# Design review: a nanobody against a bacterial DNA alkylation repair protein

The residue to notice first at this site is a tryptophan on a helix of the target, because several of the nanobody's side chains gather around it. The target is a DNA alkylation repair protein from bacteria, possibly a single domain of it. The binder is a nanobody, which reaches its target mainly through three loops, CDR1, CDR2 and CDR3. Both chains are numbered sequentially from their first residue, not by an antibody scheme.

Target sequence: MRTTIAAQLEAAIAALVPWTAEPSERLRRFASEATRPRGVWCTHLASLRQAPEQALMLLEPLKADPAPYVQDSVANWLNDASKDRPQWVTDLCARWSRESPSPATTRICQHALRTLRKGQLPKEPL

Starting nanobody: QVQLVESGGGLVQAGGSLRLSCAASGSIDNYLVAGWYRQAPGKQRELVAAINSSRPPVYADSVKGRFTLSRDNAKNTVYLQMNSLKPEDTAVYYCNVISLGVYWGQGTQVTVSS

Here is the predicted structure of the unmutated complex.
């Protein structure tokens, strides 16, 4: 059974979905940027950090967005999520790469996984 | 619960200015989005401008450079300063707040005469 907080979060995320279809890349980016799991809004609401799948309806339309400005935000969104849910992000990027083999999706997923890859290949002194 | 009350609409000549206000009855400190939509007769409601608590405002391309969104946290109020108004800006303007719920104002009419 969903909690009242989970239902309210779902409604808020759903209200932003139409923004992902806006002609302006600034508006499409805003939908992703405003909901980042490590943003100010989500500092007050841990539910999205623990269950990032709630935002898939917002992220899926953007997985191959042609604008680098939007791609950067989506990648940073997933990178934030990977700090709390690394396997979920790894699995999502693998699925997106299979379903949408495009330069945009490749760039998003490569950038999204940068924290996990850095943890495997330390290159800087402490 | 948040109740939103818009004000500041009206009739203005092309090239003129108006300032819309959206006063919230409850705190809007923990919002995802605060902003403005508009709907002209026979058209779909469209986003005009929005802000969240940590980023600069974003604007629809049609209003960028002419409209400025701001907020006053002490008054729980969001403002839309509309300059260089054009007849195509004629619409009902709606305040919108998205937090753990989605809240709308009643709308305020803006009419720009040529």
């Amino acid at each position: 059974m969903r909690t009242t907080i989970a239902a309210q979060l779902e409604a808020a995320i759903a209200a932003l979905v139409p923004w992902t279809a806006e002609p302006s890349e600034r508006l499409r980016r805003f939908a992703s940027e405003a909901t980042r799991p490590r943003g100010v809004w989500c500092t007050h609401l841990a539910s999205l950090r623990q269950a990032p799948e709630q935002a898939l309806m917002l992220l899926e339309p953007l997985k191959a967005d042609p604008a680098p400005y939007v791609q950067d935000s989506v990648a940073n969104w997933l990178n934030d999520a990977s700090k709390d849910r690394p396997q979920w992000v790894t699995d999502l990027c693998a699925r997106w790469s299979r379903e949408s083999p495009s330069p945009a999706t490749t760039r998003i997923c490569q950038h999204a996984l940068r924290t996990l890859r850095k943890g495997q290949l330390p290159k800087e002194p402490l | 619960q948040v109740q939103l009350v818009e004000s500041g609409g009206g009739l203005v000549q092309a090239g003129g200015s108006l300032r819309l206000s959206c006063a919230a009855s409850g705190s809007i400190d923990n919002y995802l989005v605060a902003g403005w939509y508009r709907q002209a007769p026979g058209k779909q409601r469209e986003l005009v401008a929005a802000i969240n608590s940590s980023r600069p405002p974003v604007y629809a391309d049609s209003v960028k450079g002419r409209f400025t969104l701001s907020r006053d946290n002490a008054k729980n109020t969001v403002y839309l300063q509309m300059n260089s108004l054009k007849p195509e800006d004629t619409a009902v303007y709606y305040c919108n707040v998205i937090s753990l719920g989605v809240y709308w104002g009643q709308g305020t009419q803006v009419t720009v005469s040529s």

That tryptophan is the target's W19. In the starting model, the binder's V33, Y37, L47 and A50 all touch it, and Y37 also hydrogen-bonds to it. The target's F30 and L27 extend the greasy surface, which the binder's V58 covers. CDR3 lies over another helical stretch, with I98 on the target's A12, L100 on Q8 and L45, and V102 on A15. Charge is less comfortable: the binder's K64 sits near the target's R26, and its R55 near R29.

Everything here is computed: the structures are predictions, and each design is judged from its modelled interface. Nobody knows yet whether any of them binds.

## Round 1: V58I

V58, in CDR2, becomes isoleucine, a slightly larger greasy residue. The mutation is expected to hurt, so the starting design remains the best so far. V58 rests on the target's L27 and F30, and I58 rests on the same pair. The one recorded loss is elsewhere, where the binder's L32 no longer touches T35. The extra bulk may fit less well, but the contacts alone do not settle it.

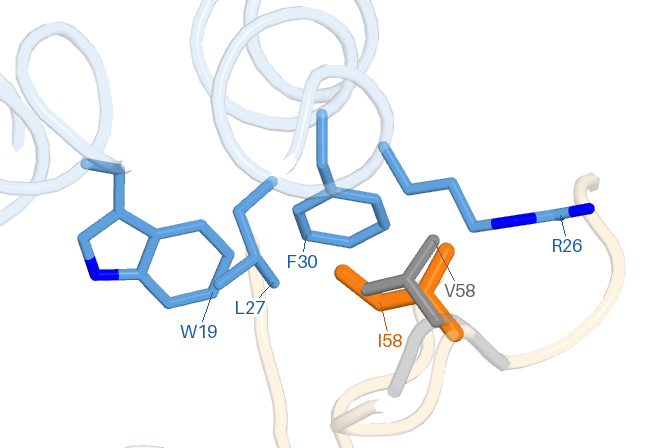
V58I beside the target's W19, R26, L27 and F30, with the old side chain in gray, the new one in orange and the target's residues in blue. Throughout, dashed lines are the polar contacts of just the one model drawn; the text goes by what most predictions agree on, which may be fewer bonds.

## Round 2: I51V

Here I51, also in CDR2, is trimmed to valine. The modelled interaction is about as strong as before, and the mutation is not carried forward. Residue 51 only grazes the target's F30 in either form, while the neighboring N52 picks up a contact with A34. A small greasy trim at the edge of the contact probably has little to change.

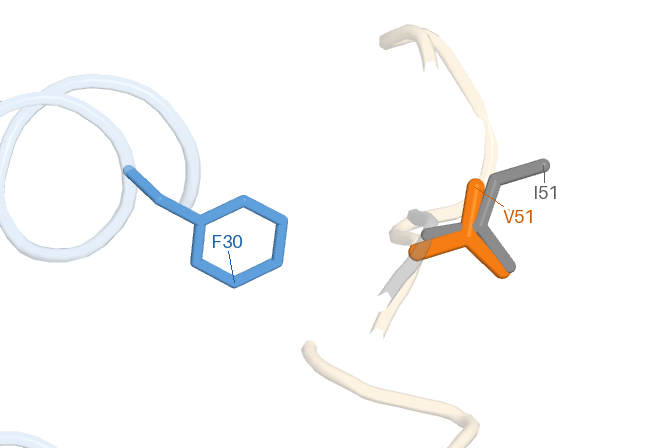
I51V near the target's F30.

## Round 3: S54G

S54, further along CDR2, loses its side chain altogether as glycine. Predicted binding stays about level, and the best design so far keeps its serine. S54 makes only slight contact with the target's V40, and G54 makes none that lasts. N52 again gains A34. The serine side chain seems to contribute little here.

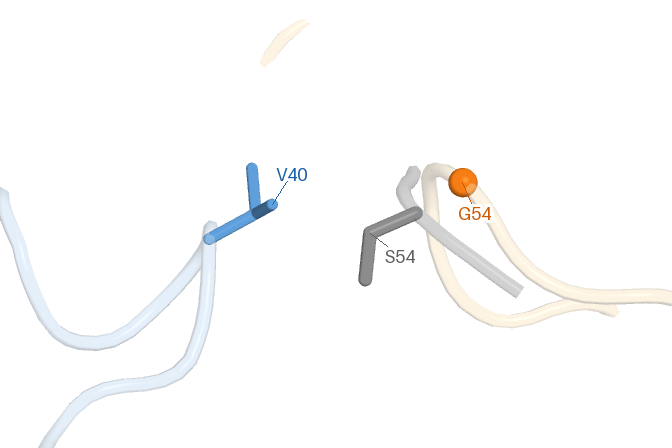
S54G near the target's V40.

## Round 4: N52F

This mutation replaces N52, a polar CDR2 residue resting on the target's F30, with a large aromatic one. The modelled interaction gets weaker, and the mutation is dropped. F52 keeps F30 and adds A34, so the local contact actually grows. Meanwhile the binder's V33 loses its hold on W19. The bigger ring may crowd the site, which would make the added contact a poor trade.

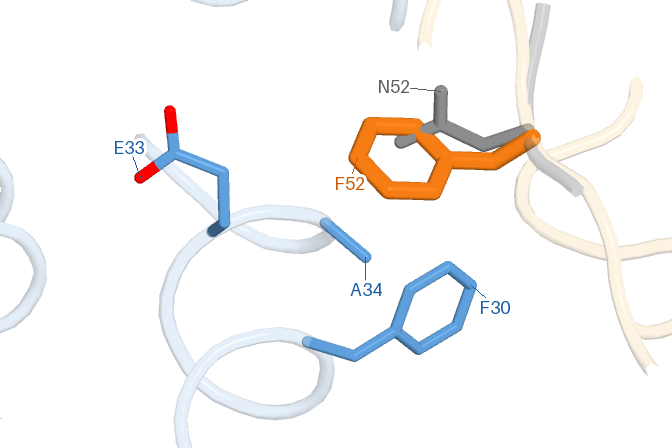
N52F among the target's F30, E33 and A34.

## Round 5: S53D and S99N

Two mutations arrive together: S53 in CDR2 becomes aspartate, and S99 in CDR3 becomes asparagine. As a pair they are expected to make no real difference, and the best design so far stands. D53 rests more firmly on the target's V40 than S53 did. N99 skims A12 and W41, just as S99 does. Both positions look peripheral in this model, though the pair cannot show what either mutation does alone.

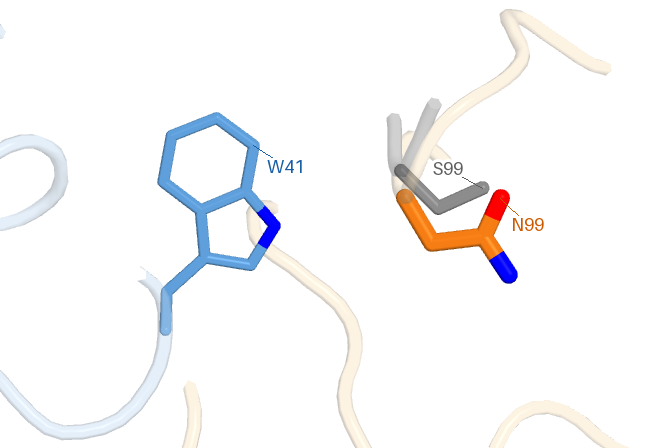
The S99N half of the pair, near the target's W41.

## Round 6: I51G

I51 changes again, this time to glycine, which removes the whole side chain. The prediction is again roughly unchanged, and isoleucine stays. G51 still brushes the target's F30. Elsewhere V33 loses W19 and N52 loses F30, yet the overall judgment hardly moves, and the contacts do not say why. Together with I51V, this suggests that the side chain at 51 matters little to the interface.

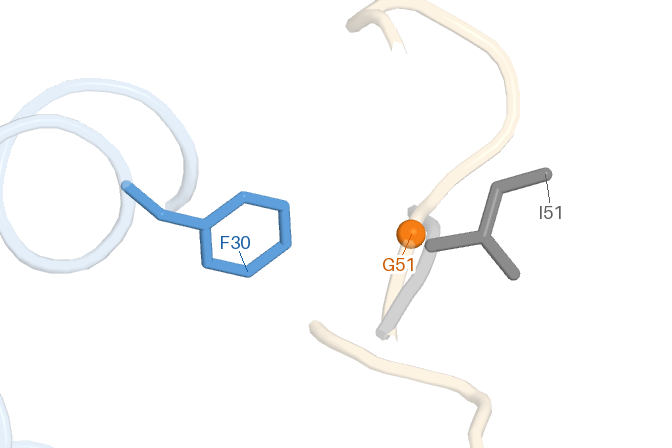
I51G near the target's F30.

## Round 7: I98L

In CDR3, I98 becomes leucine, which has the same size but a different branching. The modelled interaction gets stronger, and L98 is carried forward into the best design so far. I98 rests on the target's A12, whereas L98 reaches A15 and L16. V33 also gains L16, N52 gains A34, and G101 forms a backbone-to-backbone hydrogen bond with Q8. L32 gives up A34. A likely reason is that leucine's shape suits this greasy patch better.

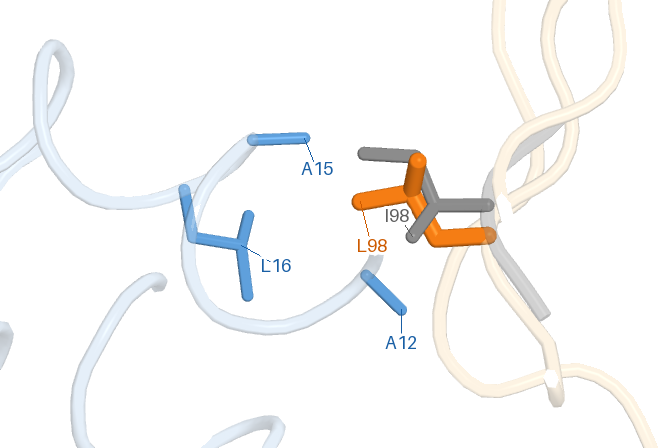
I98L beside the target's A12, A15 and L16.

## Round 8: Y31F and N52R

Y31 in CDR1 loses its hydroxyl as phenylalanine, while N52 in CDR2 becomes arginine. Together they are expected to hurt badly, and neither is kept. Beforehand, Y31 rests on the target's W41 and hydrogen-bonds to it through its own backbone, and N52 covers F30 and A34. Afterwards the model cannot settle on how the binder docks, so there are no new contacts to read. A long, charged side chain over F30 and A34 is a plausible problem, but the pair does not isolate it.

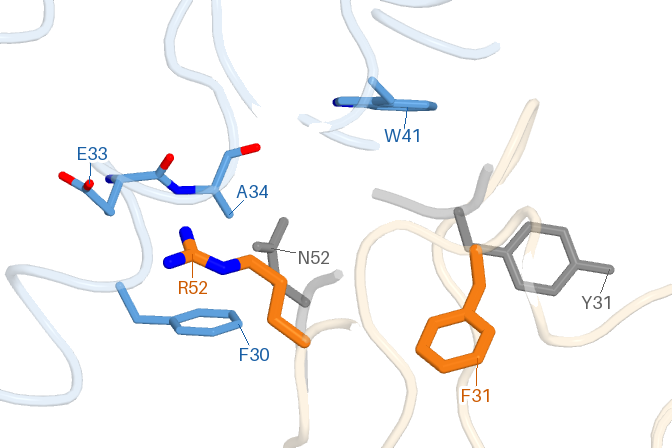
Y31F and N52R with the target's F30, E33, A34 and W41.

## Round 9: N52R and S54R

Two arginines enter CDR2 at once, at N52 and S54. The predicted loss is again large, and the best design so far is unchanged. N52 had been resting on the target's F30 and A34, and S54 on V40. With both arginines in place, the docking is no longer predicted with any confidence. Two added positive charges suit these mostly greasy neighbors poorly, though either one might be responsible.

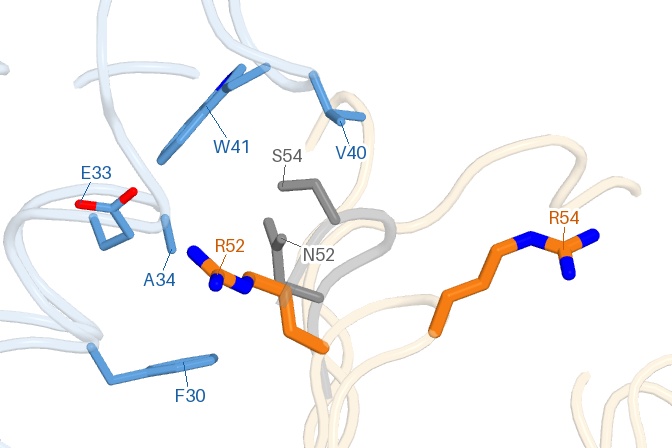
N52R and S54R with the target's F30, E33, A34, V40 and W41.

## Round 10: N52D

A single mutation now gives N52 a negative charge as aspartate, at nearly the same size. It is expected to hurt, clearly but less than the arginine pairs, and asparagine stays. N52 touches the target's F30 and A34, and D52 keeps only F30. Since size barely changes, the likely culprit is charge placed against greasy side chains.

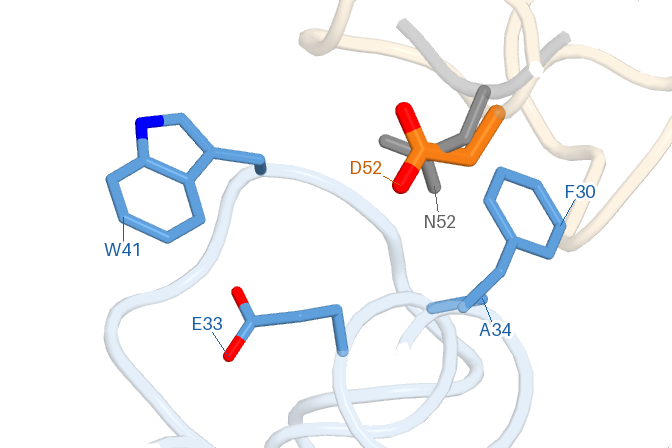
N52D with the target's F30, E33, A34 and W41.

## Round 11: S54Y and G101Q

S54 in CDR2 becomes tyrosine, and G101 in CDR3 becomes glutamine. The modelled interaction gets far weaker, and both are set aside. S54 had rested on the target's V40, while G101 had paired with Q8 backbone to backbone. Neither contact can be traced afterwards, because the predicted docking becomes unreliable. Both mutations add bulk where there was little, and the result does not say which one matters.

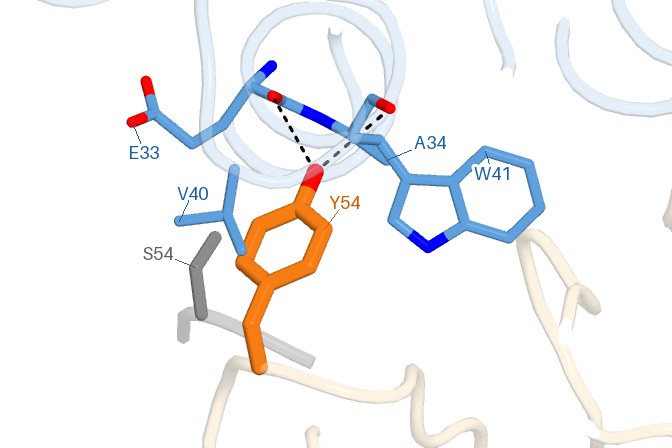
The S54Y half of the pair, near the target's E33, A34, V40 and W41.

## Round 12: N52A and L100I

N52 in CDR2 shrinks to alanine, while L100 in CDR3 becomes isoleucine. The prediction comes out about even, so the pair is not adopted. A52 still touches the target's F30 and A34, as N52 does. Residue 100 moves from L9 to I5 and Q8, and V102 gains A12. Small and uncharged seems tolerable at 52, and greasy at 100, provided neither mutation is masking the other.

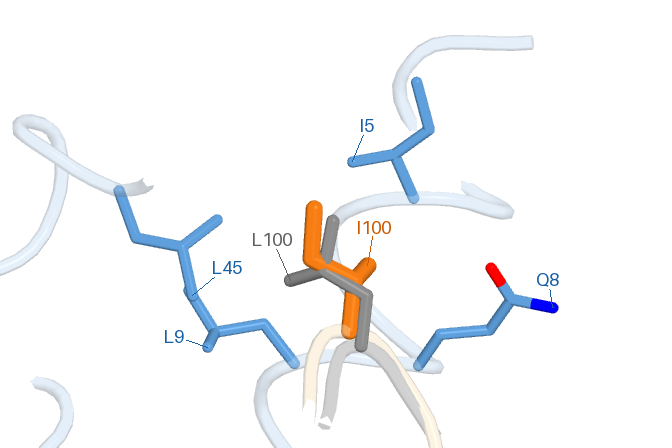
The L100I half of the pair, near the target's I5, Q8, L9 and L45.

## Round 13: L32F

L32, a greasy CDR1 residue, becomes the larger, aromatic phenylalanine. This is expected to hurt, and leucine is retained. L32 rests on the target's T35, W41 and L45, whereas F32 holds no lasting contact with the target. L100 also loses L9. The ring is probably too bulky for the space that leucine fills.

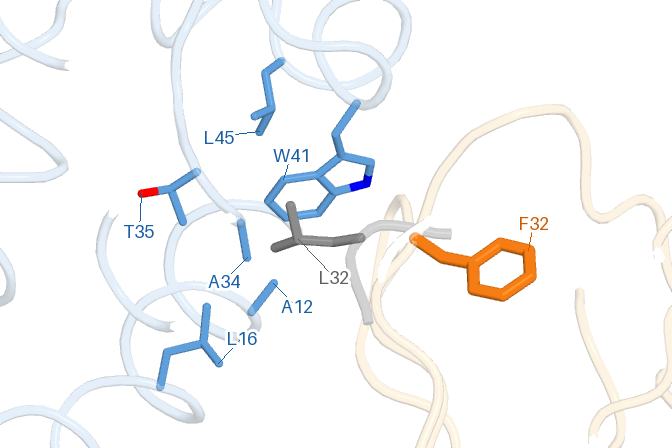
L32F with the target's A12, L16, A34, T35, W41 and L45.

## Round 14: S54N

S54 is tried as asparagine, still polar and uncharged but a little larger. Predicted strength hardly shifts, and serine remains. Both S54 and N54 rest on the target's V40. With the contact preserved and no charge added, an even result is unsurprising.

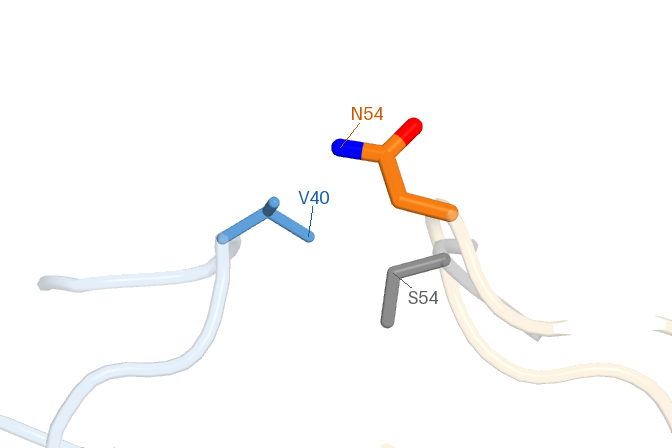
S54N near the target's V40.

## Round 15: D29S and S99L

D29 in CDR1 gives up its negative charge as serine, and S99 in CDR3 becomes greasy as leucine. The pair is expected to hurt badly, and the best design so far does not change. D29 only grazed the target's W41, and S29 does not touch the target steadily. L99 still merely skims A12 and W41. The clearer losses are nearby in CDR3: L100 leaves L9, and G101 loses its backbone hydrogen bond with Q8. These fit a disturbed CDR3, but the cause could be either mutation.

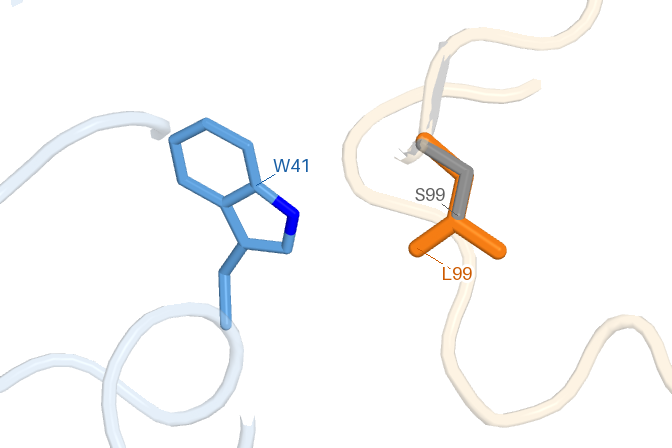
The S99L half of the pair, near the target's W41.

## Round 16: S53G and P56L

Within CDR2, S53 becomes glycine and P56 becomes leucine. The modelled interaction gets stronger, and both mutations join the best design so far. This comes despite visible losses: S53 gives up a hydrogen bond to the target's W41, and R55 gives up its salt bridge with E33. R55 also moves away from the like-charged R36. In CDR1, N30 gains a hydrogen bond to T43, and L32 trades W41 for C42. L56 itself only skims F30, as P56 did. The gain may come from the resettled CDR1, but the two mutations cannot be credited separately.

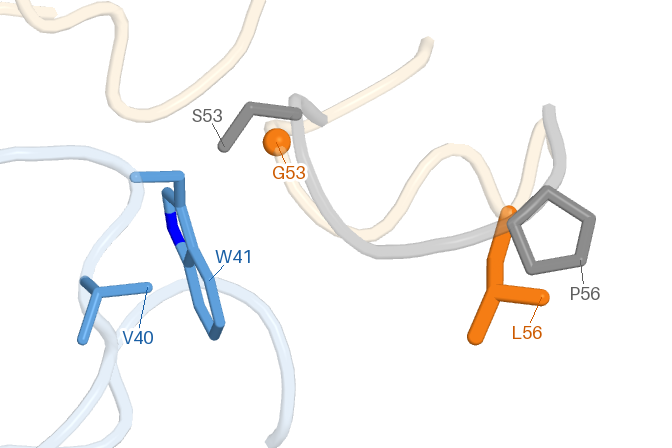
S53G and P56L with the target's V40 and W41.

## Round 17: L98Q and G101S

Two CDR3 residues change: L98 becomes polar glutamine, and G101 becomes serine. The prediction falls sharply, and neither mutation is kept. L98 had covered the target's A12, A15 and L16, and G101 had held its backbone hydrogen bond with Q8. Afterwards no docking is predicted with confidence. A polar side chain facing a greasy patch is a reasonable suspect, though the change at G101 may share the blame.

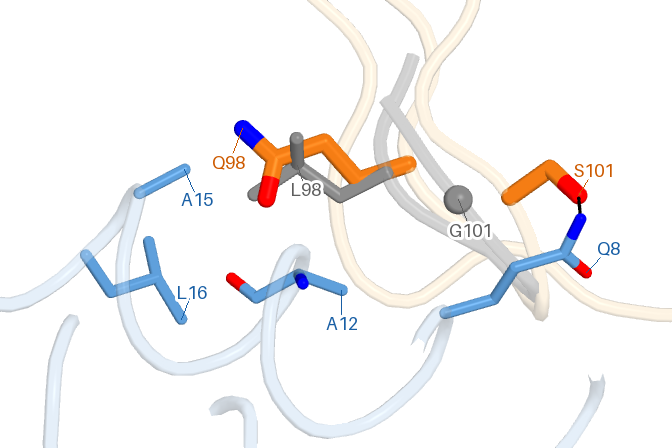
L98Q and G101S with the target's Q8, A12, A15 and L16.

## The best design overall

The best design overall is the one from round 16, carrying I98L, S53G and P56L. It is predicted to be far stronger than the starting nanobody, with a confidently modelled interface.

Final nanobody: QVQLVESGGGLVQAGGSLRLSCAASGSIDNYLVAGWYRQAPGKQRELVAAINGSRLPVYADSVKGRFTLSRDNAKNTVYLQMNSLKPEDTAVYYCNVLSLGVYWGQGTQVTVSS

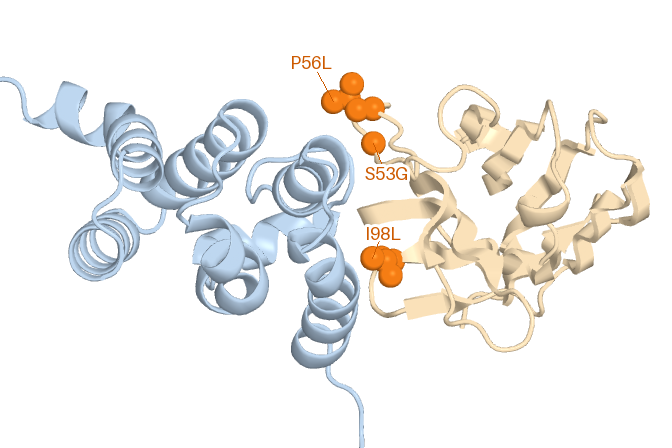
The whole final complex, with the target in pale blue, the binder in pale orange and the side chains that differ from the start as orange spheres.

## What this target wants from a binder

The predictions favor a greasy, closely fitted surface. Around the target's W19, L27 and F30, the binder's V33, L47, A50 and V58 supply modest greasy side chains, and Y37 adds a hydrogen bond to W19. At 58, valine is favored over isoleucine. At 32, leucine is favored over phenylalanine.

In CDR3, position 98 favors leucine, which covers A12, A15 and L16. Isoleucine is weaker there, and glutamine looks risky, although it was tried only alongside G101S. Position 100 wants a greasy residue. Keeping glycine at 101 is prudent, since both replacements came with large predicted losses, each time beside another mutation.

Position 52 favors something small and uncharged: asparagine works, and alanine appears tolerable. Phenylalanine and aspartate are both expected to hurt, and arginine appears only in pairs that fail badly. Position 54 accepts serine, glycine or asparagine, while arginine and tyrosine are suspect. Position 51 is forgiving. Glycine at 53 with leucine at 56 is favored as a pair, and the share of each remains open.

Above all, avoid placing charge or excess bulk against the greasy helices, and do not assume that an added contact means a stronger predicted interaction.